# Computed Effects of Side-Chain Changes in a Minibinder Against a DUF2795 Domain-Containing Protein

The target was a DUF2795 domain-containing protein from Actinomycetota.

Target sequence: MRIRFKFHDNAKPGARAEVLDGLPADAERLFPAETDPELAALYVTAVADADGAEALQHLQRSAAVEFAEPEPERRLHLPEELEGD

Starting binder, a minibinder of 94 residues: SSSGALSRLLNEILKERLGKGEEVLDVVFEALEEIKNIIAEVPDPTLRENALEEADFVIEYFKGFSKERAAKYKKMIVKAAQNAVKNIDRLLAQ

The predicted pose of the binder on its target:
């Protein structure tokens, strides 16, 4: 289960770290090299489906988190390697 | 920046259609799909896939935003699209 979330632009690094430490899996920035504070605050975490409800609730309850919601299941354009559809 | 053709295309579409008051995600998603059609002509399959992925990261990240949320985050959504297309231009310039 993938969850998209954003910290408030002014959330202190310690508050962000505390939220991230409470997640069942690592989270990554959407744009790792971006310096714009608004874009730097965009995150994604991939958690086990069994952990999804707790992870989402943790993020949605956190004061440092501006929004959190599940990503729709997605299929990126992939190399044509699969035998079937 | 004037460093890439796809960035210029995106910025022209954004200026025209957002200037007319069209919804930000409608404009951004349609612009990114047009850019993906251009990327589909890239002959190197690895380069093509990496460039398509950059566009898809933005499309998927904002997919399903309500109209109200998209309006609230309009500037951020535009910045994200511009950043993704800048990255695509850099990939294709190699």

Every structure and every shift in binding reported here was computed; none was measured in a laboratory.

## Tyr61→Phe

With Tyr61→Phe, in helix 3 of the binder, predicted binding improved, and the mutant became the new parent. Tyr61 had packed against target Arg4, Leu30, Leu42 and Val44, and its side chain had hydrogen-bonded to the backbone of target Phe5 and Tyr43. Phe61 gave up those side-chain hydrogen bonds but kept the packing, as well as the hydrogen bond from its own backbone to Arg4. The likely reason is that a purely nonpolar ring suited the greasy surface of Leu30, Leu42 and Val44 better than one carrying a hydroxyl.

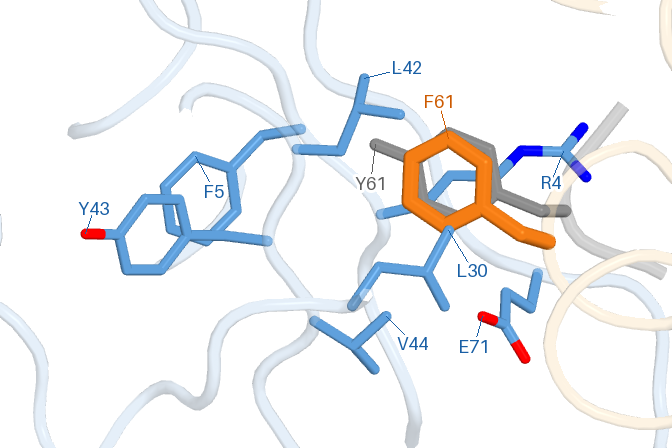
Close-up of Tyr61→Phe, with the old side chain in gray, the new one in orange and target residues, including Arg4, Leu30, Leu42 and Val44, in blue. These views use one predicted model apiece and draw its polar contacts as dashes; only those that persist from model to model count as bonds in the text.

## Phe57→Pro/Glu60→Gln/Met76→Phe/Asn83→His

The combination Phe57→Pro/Glu60→Gln/Met76→Phe/Asn83→His, spread over helices 3 and 4, was predicted to be a looser binder of the target than the parent, which was retained. The contacts did not explain this. Pro57 grazed target Leu30 as Phe57 had, and Phe76 kept the packing on Lys6, Glu38 and Leu42. Gln60 replaced a like charge near target Glu71 with a side-chain hydrogen bond to the backbone of Pro72. His83 kept Leu39 and added Phe31 and Glu34, with a hydrogen bond to the latter. Proline fits poorly within a helix, which may have contributed, but the four changes were not separated.

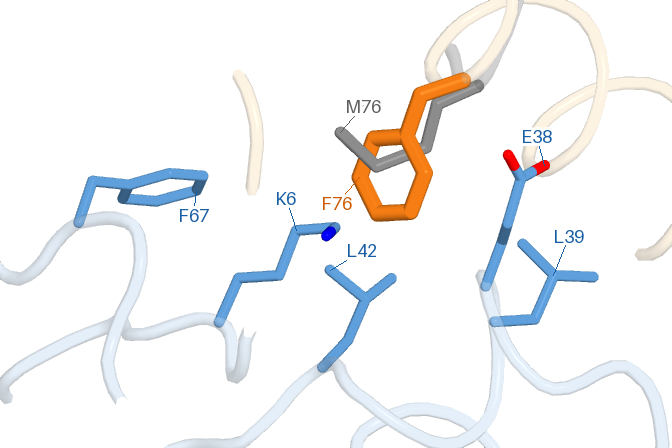
Close-up of Met76→Phe beside target Lys6, Glu38, Leu39, Leu42 and Phe67.

## Glu41→Lys

Glu41→Lys, in helix 2, seemed to leave predicted affinity intact, and the parent stayed in place. Neither Glu41 nor Lys41 held a steady contact with the target. Reversing a charge this far from the interface probably had little to act on directly.

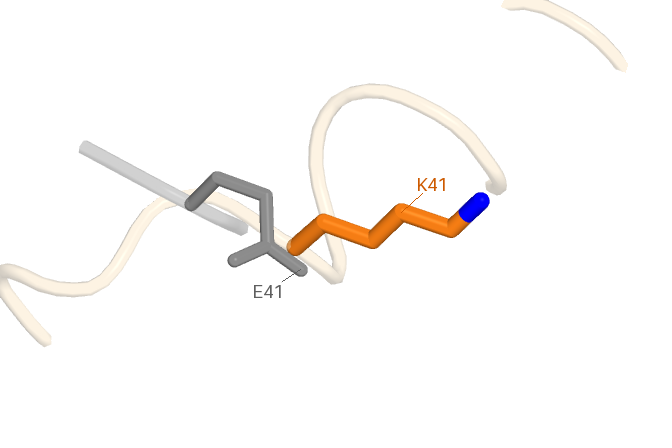
Close-up of Glu41→Lys, where no target residue is close enough to be drawn.

## Phe65→Met

The effect of Phe65→Met on target engagement was predicted to be comparable to the parent, which was kept. Phe65, in the loop before helix 4, had packed on target Arg4 and Phe67. Met65 held on to Phe67 but lost Arg4. Elsewhere, binder Arg69 gained packing on target Glu69, while Met76 lost its contact with Lys6. Methionine is also nonpolar, which may be why it could stand in for phenylalanine against Phe67.

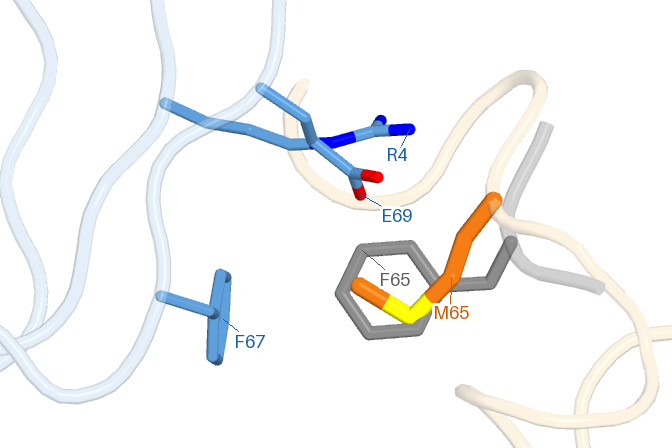
Close-up of Phe65→Met beside target Arg4, Phe67 and Glu69.

## Glu23→Lys/Glu60→Asn/Lys63→Ser

For Glu23→Lys/Glu60→Asn/Lys63→Ser, the predicted direction of binding was upward, and the triple mutant became the parent. Residue 23, in a loop, had no steady target contact before or after. In helix 3, Glu60 had placed its negative charge near target Glu71; Asn60 was neutral and lightly touched Arg4 and Glu71. In the following loop, Ser63 kept the backbone hydrogen bond to Arg4 and the packing on Pro72, but lost Leu76. Asn83 gained packing on target Glu34, and Lys86 formed a salt bridge with it. Relief of the repulsion at Glu71 is a plausible contributor, though no single change can be credited.

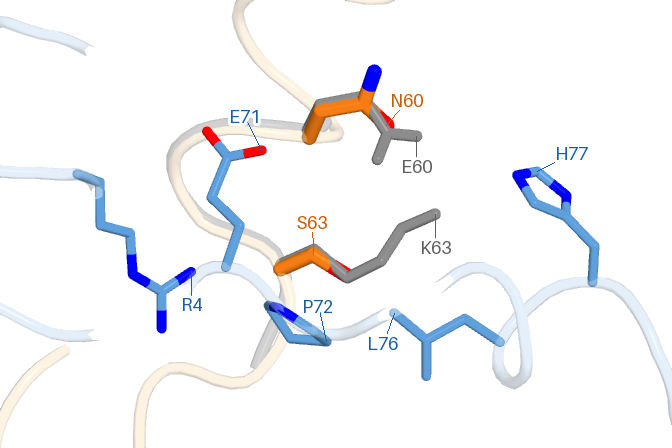
Close-up of Glu60→Asn and Lys63→Ser beside target Arg4, Glu71, Pro72, Leu76 and His77.

## Asn37→Gly

Asn37→Gly, in helix 2, was a change that tended to leave predicted binding alone, and it was not carried forward. Neither residue had a steady contact with the target. The only recorded difference was at binder position 83, where Asn83 no longer packed on target Glu34. The absence of direct contact at position 37 probably accounts for the flat result.

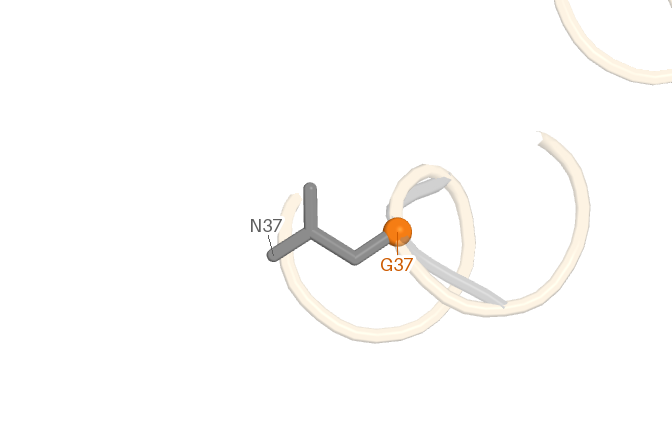
Close-up of Asn37→Gly, with the old binder laid onto the new pose and no target residue close enough to be drawn.

## Phe65→Tyr

With Phe65→Tyr, predicted binding weakened greatly, and the parent was retained. Tyr65 still packed on target Arg4 and Phe67, as Phe65 had, and the only listed loss was the distant packing of Asn83 on target Glu34. The contacts therefore did not account for so large a drop. The added hydroxyl may have been poorly tolerated here, since Phe65→Met, which added no such group, had shown no clear effect.

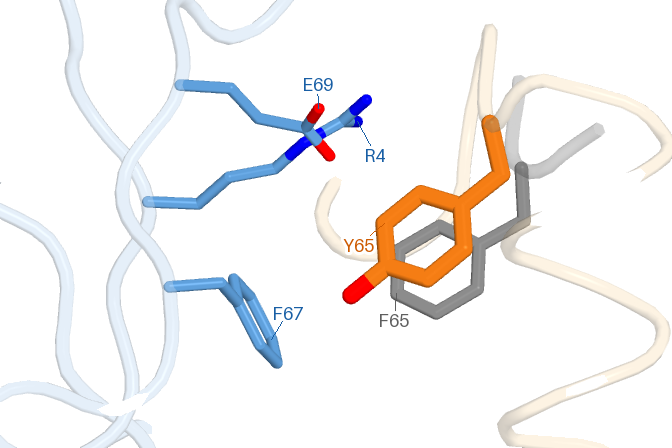
Close-up of Phe65→Tyr beside target Arg4, Phe67 and Glu69.

## Phe61→Met

Phe61→Met was evaluated next, and the resulting binder was predicted to be a far looser one than the parent, which stayed in place. Phe61 had packed on target Arg4, Leu30, Leu42 and Val44 while its backbone hydrogen-bonded to Arg4. With Met61, the model could not place the binder reliably, so no contacts can be compared. Methionine is nonpolar but has no ring, which suggests that this pocket depended on an aromatic side chain and not on greasiness alone.

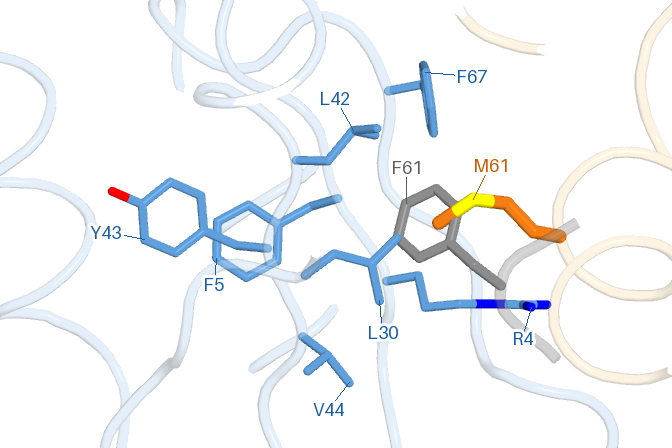
Close-up of Phe61→Met beside target Arg4, Phe5, Leu30, Leu42, Tyr43, Val44 and Phe67.

## Asn83→Ala

Asn83→Ala, in helix 4, seemed to enhance predicted affinity, and this mutant became the parent. Asn83 had packed on target Phe31, Glu34 and Leu39. Ala83 kept Phe31 and Glu34 but lost Leu39, and the neighboring salt bridge from Lys86 to target Glu34 also disappeared. The gain thus came despite fewer contacts. One possible reason is that a small nonpolar side chain sat more comfortably against Phe31 than a polar amide did.

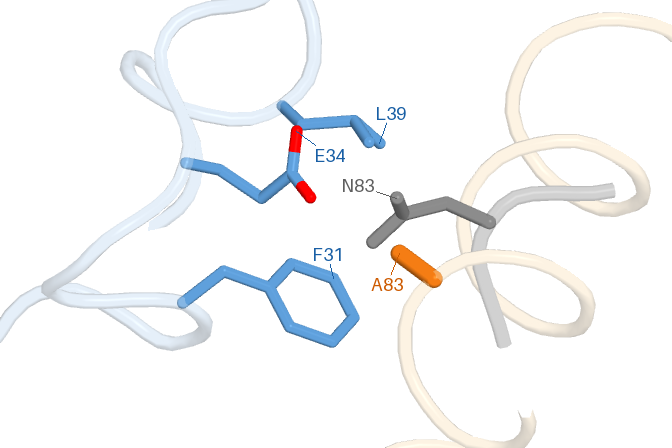
Close-up of Asn83→Ala beside target Phe31, Glu34 and Leu39.

## Phe61→Asn/Ala80→Met/Ala83→Phe

The effect of Phe61→Asn/Ala80→Met/Ala83→Phe on target engagement was predicted to be a large reduction, and the parent was kept. The binder settled into a different pose. Asn61 hydrogen-bonded to target Arg4 and packed on Pro72, but abandoned Leu30, Leu42, Val44 and Phe67. Met80 still packed on Phe31, as did Phe83, which lost Glu34. A polar side chain in place of the ring at position 61 is a likely contributor, although the two larger helix 4 side chains may also have played a part.

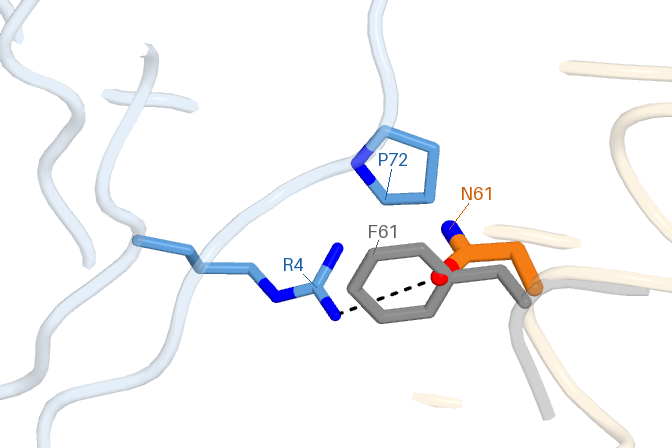
Close-up of Phe61→Asn beside target Arg4 and Pro72, with the old binder laid onto the new pose.

## Glu34→Lys/Glu41→Lys/Phe57→Ala/Leu91→Val

For Glu34→Lys/Glu41→Lys/Phe57→Ala/Leu91→Val, the predicted direction of binding was upward, and the quadruple mutant became the parent. Binder positions 34, 41 and 91 had no steady target contact before or after. Phe57 had packed on target Leu30, whereas Ala57 merely grazed it. Lys86 regained its salt bridge with target Glu34. The two new lysines may have helped through general attraction to an acidic target, but Glu41→Lys alone had earlier shown no clear effect, and the source of the gain was not isolated.

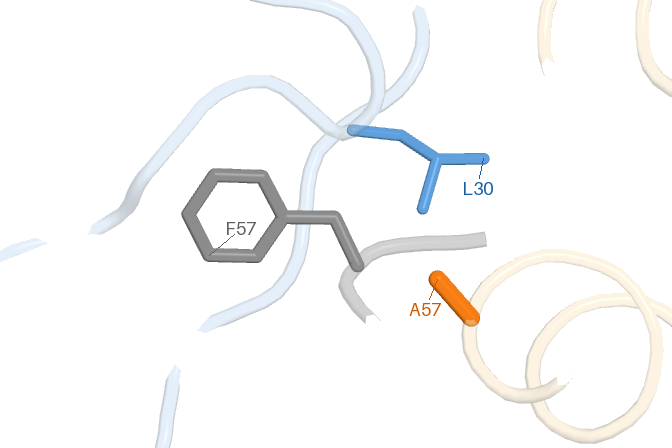
Close-up of Phe57→Ala beside target Leu30.

## Tyr73→Asn

Tyr73→Asn, in helix 4, tended to leave predicted binding alone, and the parent was retained. Tyr73 had hydrogen-bonded to target Glu66 and packed on Glu66 and Phe67. Asn73 kept only a slight touch on Glu66, and Met76 lost its packing on Lys6. That these losses had no clear cost suggests that the tyrosine contributed little net binding.

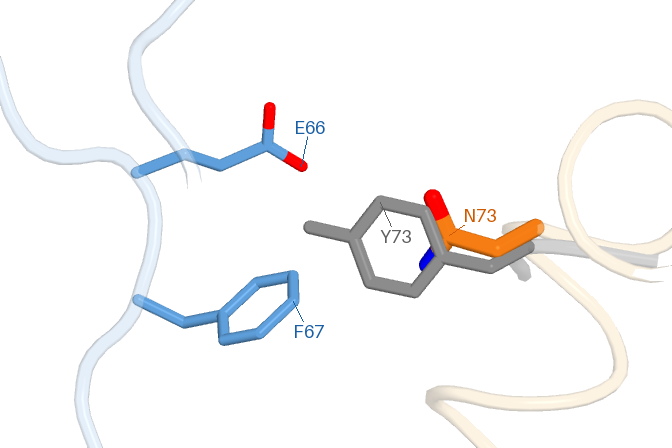
Close-up of Tyr73→Asn beside target Glu66 and Phe67.

## Asn50→Arg/Phe65→Met/Arg90→Lys

With Asn50→Arg/Phe65→Met/Arg90→Lys, predicted binding held steady, and the parent stayed in place. Positions 50 and 90 had no steady target contact in either form. Met65 again kept target Phe67 and lost Arg4. Ala83 lost its packing on target Glu34, and Lys86 its salt bridge there. The result agreed with the earlier Phe65→Met mutant: a nonpolar replacement appeared tolerable at this position.

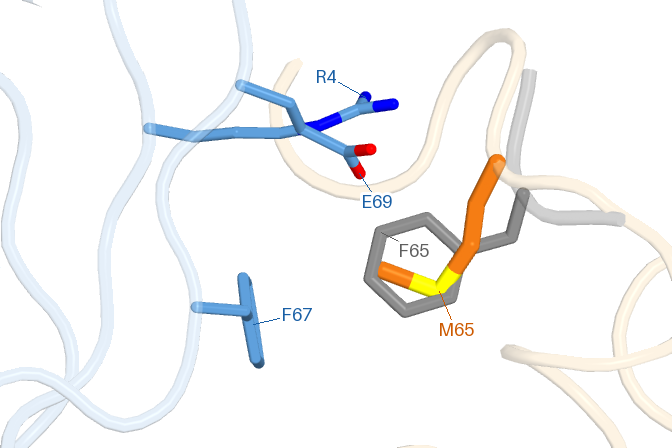
Close-up of Phe65→Met beside target Arg4, Phe67 and Glu69.

## Ala57→Arg/Met76→Phe/Ala84→Val

Ala57→Arg/Met76→Phe/Ala84→Val gave a binder predicted to be far looser than the parent, which was kept. Arg57 gained packing on target Leu30 and a side-chain hydrogen bond to its backbone. Phe76 kept Lys6 and Glu38 but lost Leu42 and Phe67. Val84 grazed Phe31, as Ala84 had. Ala83 lost Phe31 and Glu34, and Lys86 lost its salt bridge with Glu34. The bulkier side chains may have disturbed the fit of helix 4, but the changes were not tested apart.

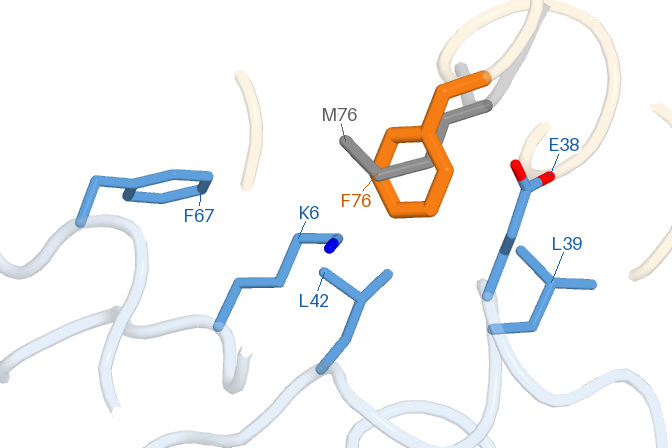
Close-up of Met76→Phe beside target Lys6, Glu38, Leu39, Leu42 and Phe67.

## Asn87→Leu

Asn87→Leu, in helix 4, seemed to leave predicted affinity intact, and it was not carried forward. Both Asn87 and Leu87 made only slight contact with target Phe31. The salt bridge between Lys86 and target Glu34 was lost, without a clear penalty. The extra nonpolar bulk probably brought little because it gained no firm contact.

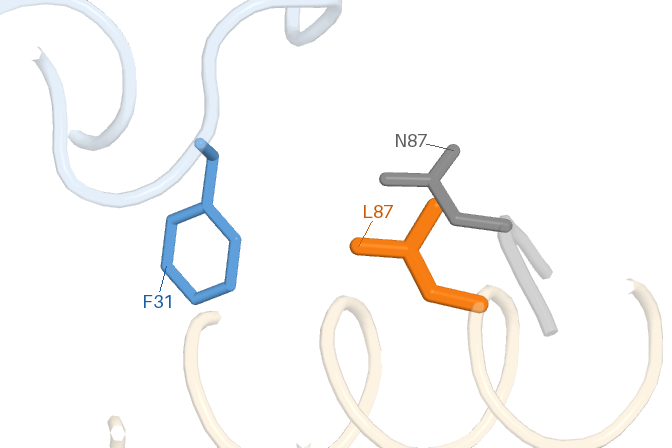
Close-up of Asn87→Leu beside target Phe31.

## Glu53→Ser

The effect of Glu53→Ser on target engagement was predicted to be comparable to the parent, which was retained. Glu53, in helix 3, had formed a salt bridge with target Arg74; Ser53, which is uncharged, had no steady contact. The attraction between these opposite charges therefore seems to have added little overall.

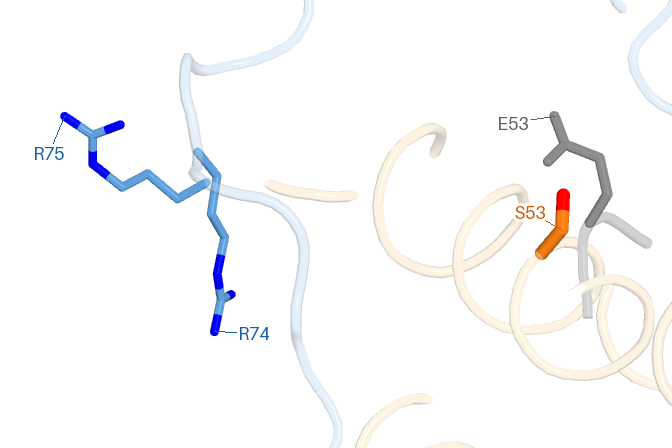
Close-up of Glu53→Ser beside target Arg74 and Arg75.

## Phe61→Tyr/Arg69→Phe/Lys79→Leu/Ala83→Gly

For Phe61→Tyr/Arg69→Phe/Lys79→Leu/Ala83→Gly, the predicted direction of binding was sharply downward, and the parent was kept. No reliable placement on the target emerged, so the new contacts cannot be read. In the parent, Arg69 had paired with target Glu69, and Lys79 with Asp36 and Glu38. Removing both positive charges from an acidic surface is a likely contributor. Tyrosine at position 61 had supported a modeled interface in the starting binder, so it is unlikely to explain the collapse alone.

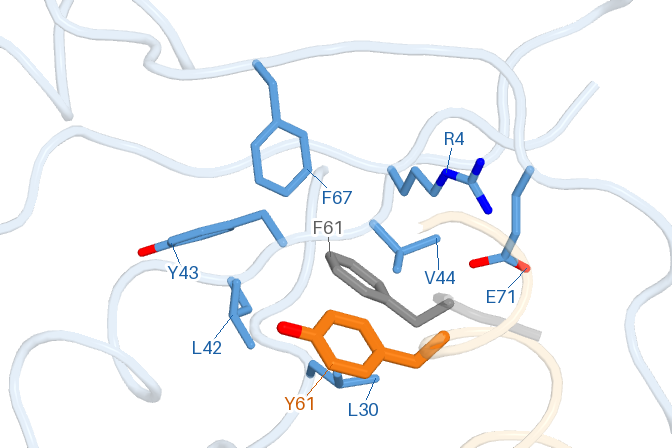
Close-up of Phe61→Tyr, with the mutant laid onto the earlier design's pose, beside target Arg4, Leu30, Leu42, Tyr43, Val44, Phe67 and Glu71.

## Final design

The overall best was the parent established by Glu34→Lys/Glu41→Lys/Phe57→Ala/Leu91→Val. It also carried Tyr61→Phe, Glu23→Lys, Glu60→Asn, Lys63→Ser and Asn83→Ala, and was predicted to bind far better than the starting binder.

Final binder sequence: SSSGALSRLLNEILKERLGKGEKVLDVVFEALEKIKNIIAKVPDPTLRENALEEADAVINFFSGFSKERAAKYKKMIVKAAQAAVKNIDRVLAQ

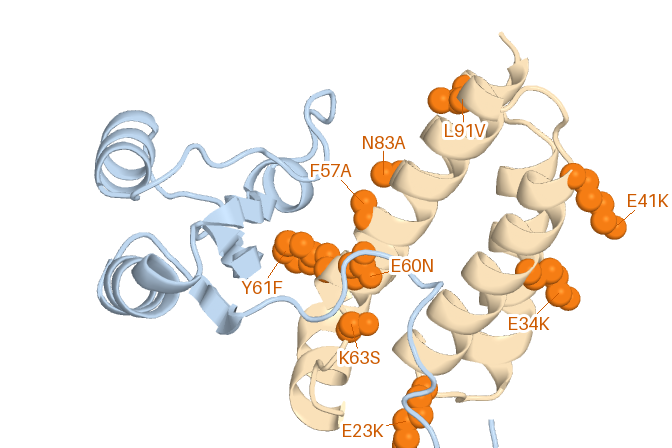
The whole final complex, with the target in pale blue, the binder in pale orange and the side chains that differ from the start shown as orange spheres.

## What this target wants from a binder

The predictions favor a phenylalanine at binder position 61, packed among target Arg4, Leu30, Leu42, Val44 and Phe67. Tyrosine was workable but weaker, methionine alone was far worse, and asparagine appeared only in a group that failed badly.

Position 65, facing Phe67, favors a nonpolar side chain: phenylalanine and methionine looked equivalent, while tyrosine is best avoided. At position 83, near Phe31, alanine was favored over asparagine. Histidine, phenylalanine and glycine there appeared only in weaker combinations, so their own effects remain unknown.

Methionine at position 76 is the safer choice, as both groups containing phenylalanine lost ground, though neither isolated it. Positively charged Arg69 and Lys79 match acidic target residues and are worth keeping, with similar doubt. Near target Glu71, a neutral residue at position 60 avoids like charge, but asparagine came with a gain and glutamine with a loss, each in company. Small alanine at position 57 belonged to a favorable group; proline and arginine did not.

Contact counts alone were a poor guide. Losing the contacts of Tyr73 or Glu53 had no clear predicted cost, and the salt bridge from Lys86 came and went without tracking the outcome. Away from the interface, added lysines accompanied gains, but the one tested alone did nothing clear.